# Substitutions in a minibinder against GTPase IMAP family member 8

The target is GTPase IMAP family member 8, from Percomorphaceae.

Target sequence: MMKTEETEQLTDVSEPVKPEVRIVLLGRSRAGKSASGNTILSNDDAFDTPQRTEKCQKVTGNFGGQNVVVVDTPGLFNIKLREDDVVTEIKESISSAYPGPHMFLLVVSVDDKFTEEQQETVKIIQRTFGKNTMTYTMVLFTYGEELKKKKTTIEQFIGKSSKLQDLIVQCEWKYHVFDNEHGSPNQVTDLLQKINRRIDLTGSHYTMEMLKEAEKALQQPQQQVPDAWLGI

Starting binder sequence: MKLSELSSEEKKKLFLRTLDNLYDQYKDDKEGVIFLLKNFIKTDLFKAVYKDHRKEAKDFMKKLNPDFAESFEEVIKQ

All structures and binding effects here come from computation, not from measurement.

## 1. Q25->N

With Q25->N in the binder's first helix, predicted binding is greatly improved. Q25 lies against the target's Y175 and hydrogen bonds to K194 and to the backbone of W173 and Y175. Asparagine, one methylene shorter, keeps the packing and the K194 bond, though not the backbone bonds in this model. Binder K27 no longer sits near the like-charged target R197, while binder D28 loses its salt bridge to K194. A shorter amide may fit better, but these mixed changes do not explain so large a gain. N25 is carried forward.

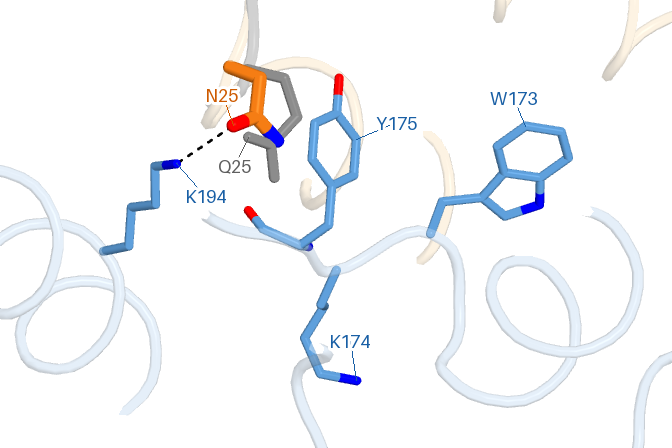
Q25->N beside target W173, Y175 and K194, with the old side chain in gray, the new one in orange and target residues in blue. Dashes in these pictures mark polar contacts in a single prediction; the text follows the consensus of the predictions, so the two can differ.

## 2. L14->H

The design with L14->H, earlier in helix 1, ranks far worse than the best design so far. Both side chains rest against target E172, so the contacts leave the loss unexplained. Perhaps a rigid, polar ring covers the glutamate's carbon chain less well than leucine does. L14 stays.

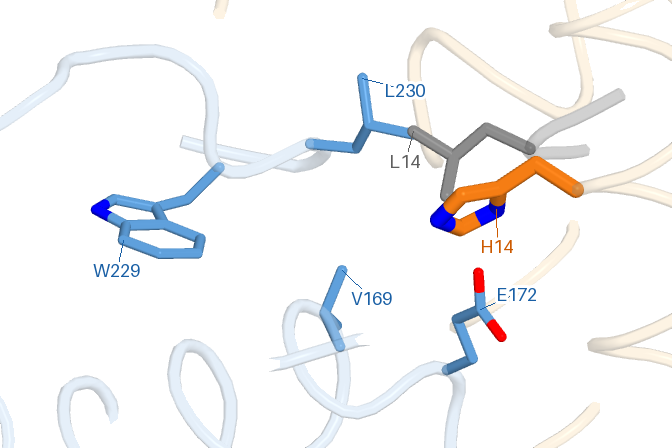
L14->H with target V169, E172, W229 and L230.

## 3. L22->G

Predicted binding is essentially unchanged by L22->G in helix 1. Leucine leans on target W173, which glycine hardly reaches. However, binder N21 now packs against W173, and both it and binder T18 gain contact with target E172. These neighbors may make up for the missing side chain. With no gain, L22 is retained.

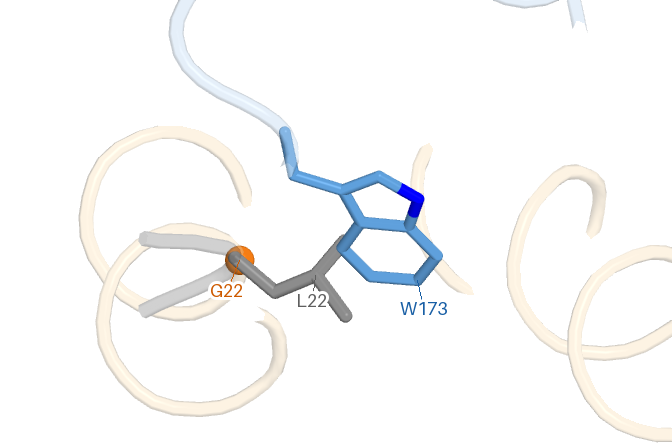
L22->G next to target W173.

## 4. D24->W

D24->W, also in helix 1, comes out ahead in the prediction. The aspartate touches target K194 and forms salt bridges with R197 and R198. Tryptophan gives up that charge pairing and spreads across Q193, K194 and R197. Nearby, binder D20 loses its bridge to R198 but settles against target R197 and L201, and binder R17 ends up near the like-charged R198.

Lysine and arginine have long hydrocarbon stems beneath their charged tips, and covering these with a broad ring plausibly repays the lost salt bridges. W24 joins N25 in the best design so far.

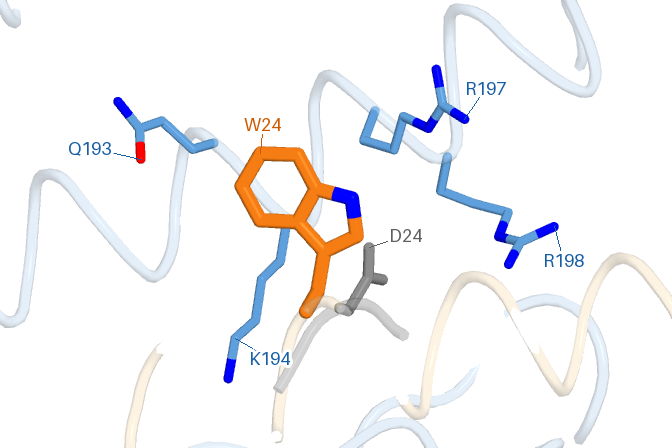
D24->W among target Q193, K194, R197 and R198.

## 5. W24->T

At the same position, W24->T is expected to hurt. Threonine reaches target K194 but not Q193 or R197. The binder also loses the D28 salt bridge to K194 and the N25 hydrogen bond to the target's W173 backbone, both present in the W24 model. Threonine probably falls short because it offers neither a broad surface nor a negative charge. W24 is kept.

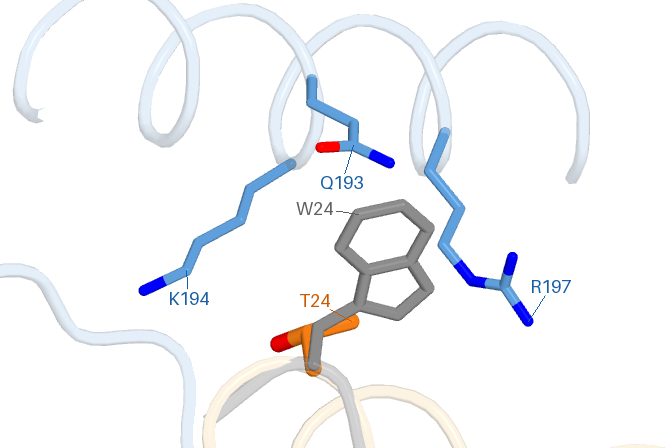
W24->T with target Q193, K194 and R197.

## 6. L22->K

The substitution L22->K is computed to be strongly unfavorable. Lysine lies against target W173 as leucine does, while farther along the binder D28 loses its salt bridge to target K194. Since glycine is tolerated here, the absence of leucine is unlikely to be the cause. More likely, it is costly to draw a charged group out of water into this hydrophobic patch. L22 stays.

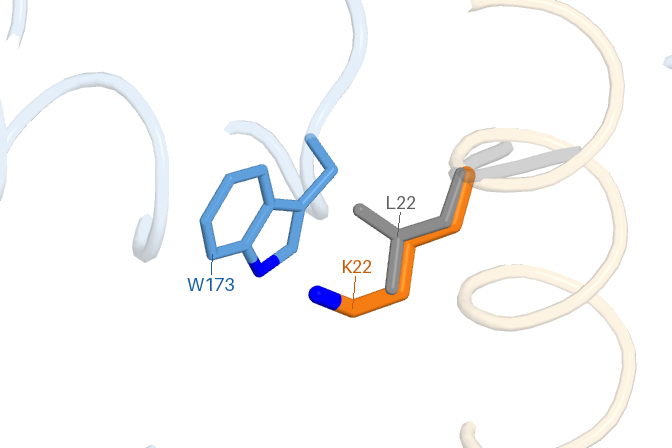
L22->K beside target W173.

## 7. G32->K

In helix 2, G32->K sharply reduces predicted binding. Glycine only grazes target T153 and E155, whereas lysine forms a salt bridge with E155. But the binder shifts on the target: its W24 leaves Q193 and K194, and its D20 no longer packs against R197. There may be too little room for a long side chain, so that a new charge pair comes at the expense of the fit elsewhere. G32 is retained.

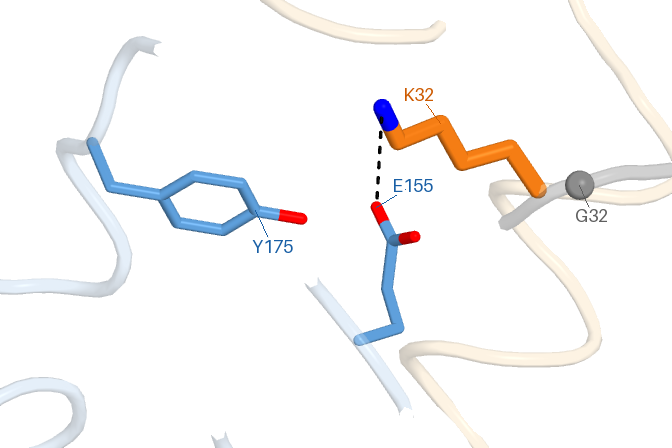
G32->K near target E155 and Y175, with the old binder superimposed on the new pose.

## 8. N39->F

The design carrying N39->F, farther along helix 2, ranks better. Asparagine hydrogen bonds to target Q165, and phenylalanine trades that bond for packing against Q165 and G159. A glycine leaves an open patch on the target's helix, which a flat ring may cover well. The lost bond may be worth little, since water can also satisfy Q165. F39 is carried forward with W24 and N25.

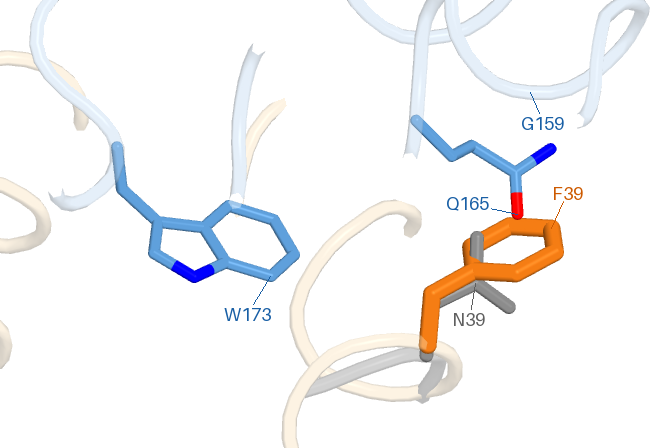
N39->F with target G159, Q165 and W173.

## 9. F39->M

F39->M comes out behind in the prediction. Methionine still meets target Q165 and reaches W173, but leaves G159. Binder V33 and F35 also lose their packing against target E155 and Q156, respectively. Hydrophobic character alone therefore seems insufficient, and the ring's shape may help seat helix 2. F39 stays.

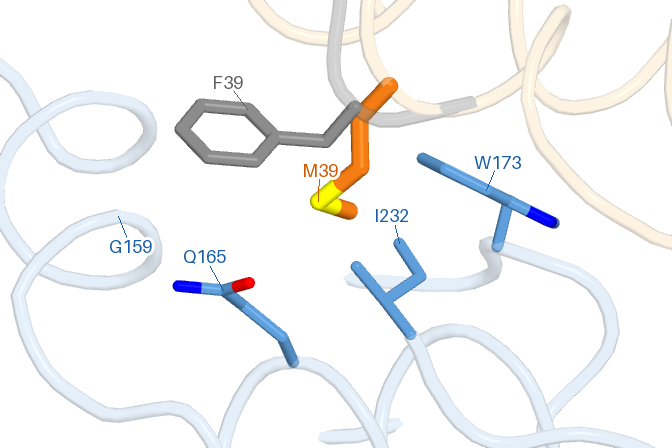
F39->M among target G159, Q165, W173 and I232.

## 10. L36->A

Predicted binding is greatly reduced by L36->A in helix 2. Leucine nestles among target E155, I158, W173 and Y175, while alanine makes only a glancing contact with W173. The binder changes its seating, and its D20 and W24 lose packing against target Q193, K194 and R197. L36 appears to be a hydrophobic anchor that positions helix 1 as well as its own helix, and it is kept.

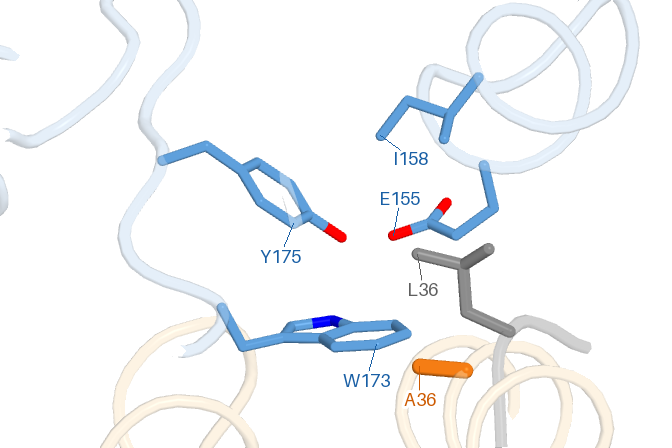
L36->A with target E155, I158, W173 and Y175.

## 11. W24->D

W24->D restores the starting residue, and the design ranks about level with the best design so far. Packing against target Q193 and R197 disappears, but the aspartate still touches K194 and forms a salt bridge with R198. Binder D20 and N21 engage R198 too, through a salt bridge and a hydrogen bond, respectively.

Tryptophan's advantage in design 4 thus does not recur with F39 present, and the contacts do not show why. Broad packing and charge pairing look like alternative ways to use this basic patch. W24 remains.

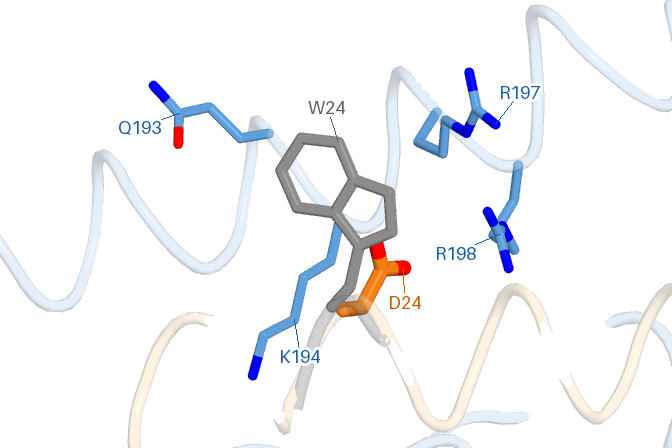
W24->D beside target Q193, K194, R197 and R198.

## 12. V75->A

V75->A in helix 4 is computed to be roughly neutral. Neither side chain makes lasting contact with the target, which is probably why trimming the valine matters little. The substitution is not adopted.

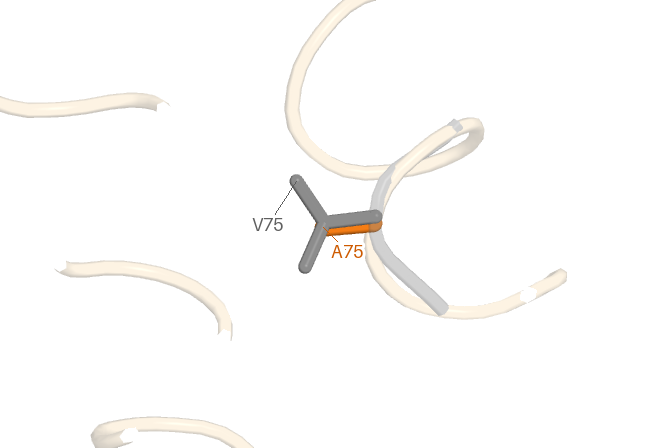
V75->A, with no target residue close enough to be drawn.

## 13. R54->E

Reversing a charge in helix 3 with R54->E leaves predicted binding about the same. Arginine has no stable partner on the target, and glutamate finds none, so the interface seems insensitive to this charge. R54 stays.

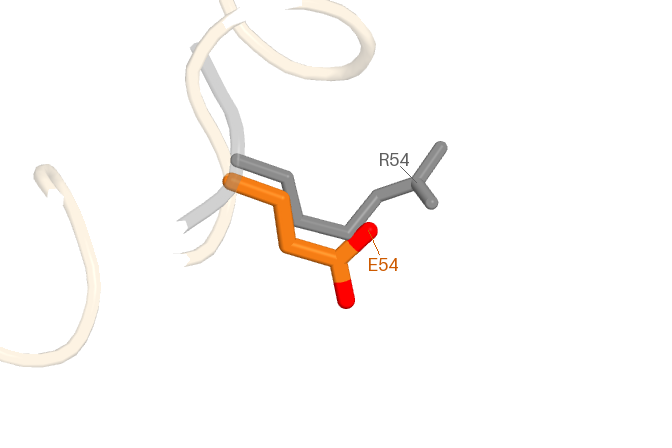
R54->E, with no target residue near enough to show.

## 14. N25->L

Back in helix 1, N25->L is expected to hurt considerably. Leucine preserves the packing against target Y175, but its side chain cannot make asparagine's hydrogen bonds to K194 and the W173 backbone. Binder V33 and F35 also lose contact with target E155 and Q156, respectively. Because leucine and asparagine are similar in size, the loss points to the polar amide as the important feature. N25 is retained.

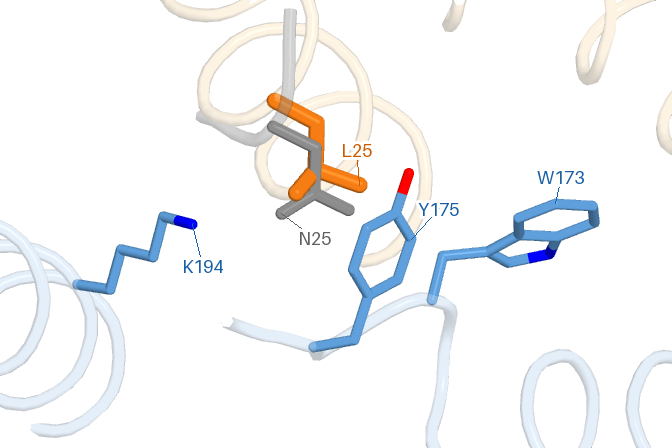
N25->L with target W173, Y175 and K194.

## 15. T18->N

With T18->N in helix 1, the design comes out neither clearly ahead nor behind in the prediction. Threonine touches target W173, and asparagine touches both W173 and E172. Binder N21 gains contact with W173, while binder V33 loses it with target E155. These changes may simply offset one another, and T18 stays.

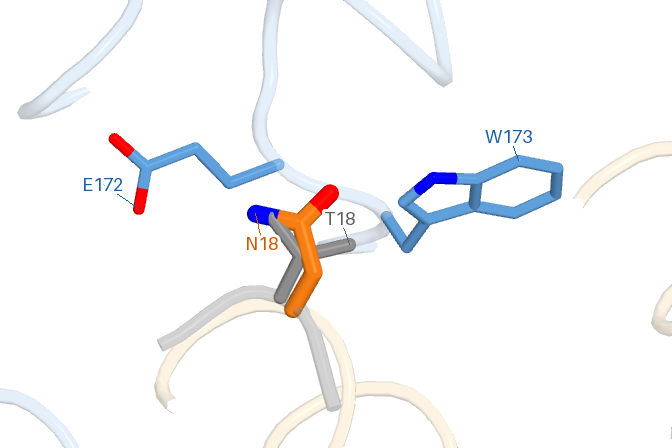
T18->N next to target E172 and W173.

## What the target wants from a binder

The best design overall is design 8, which carries D24->W + Q25->N + N39->F. It ranks far better than the starting binder, and its interface is predicted with confidence.

Its sequence: MKLSELSSEEKKKLFLRTLDNLYWNYKDDKEGVIFLLKFFIKTDLFKAVYKDHRKEAKDFMKKLNPDFAESFEEVIKQ

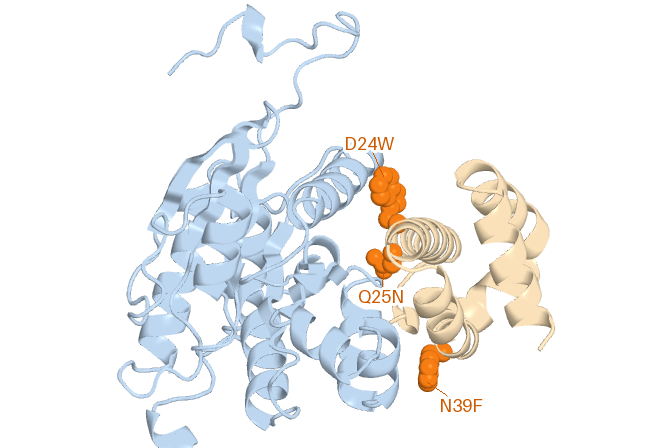
The whole final complex, with the target in pale blue, the binder in pale orange and the side chains of D24->W + Q25->N + N39->F as orange spheres.

The predictions favor a binder whose first two helices gather around target W173 and Y175. On helix 2, they favor a substantial hydrophobic side chain, leucine, at position 36, and phenylalanine over asparagine or methionine at position 39, facing target G159 and Q165.

On helix 1, position 25 does best with a short amide that can hydrogen bond to target K194 and the W173 backbone: asparagine ranks far above both glutamine and leucine. Position 24 faces the target's basic K194, R197 and R198, and accepts either a broad tryptophan or, at least alongside F39, a negatively charged aspartate. Position 14 prefers leucine to histidine against target E172.

The predictions argue against lysine at binder positions 22 and 32, threonine at 24 and alanine at 36. The substitutions tried at position 18, and away from the interface at 54 and 75, make little difference. Finally, they warn against judging a substitution by its own contacts alone, since even a new salt bridge can accompany much weaker predicted binding when the rest of the binder shifts.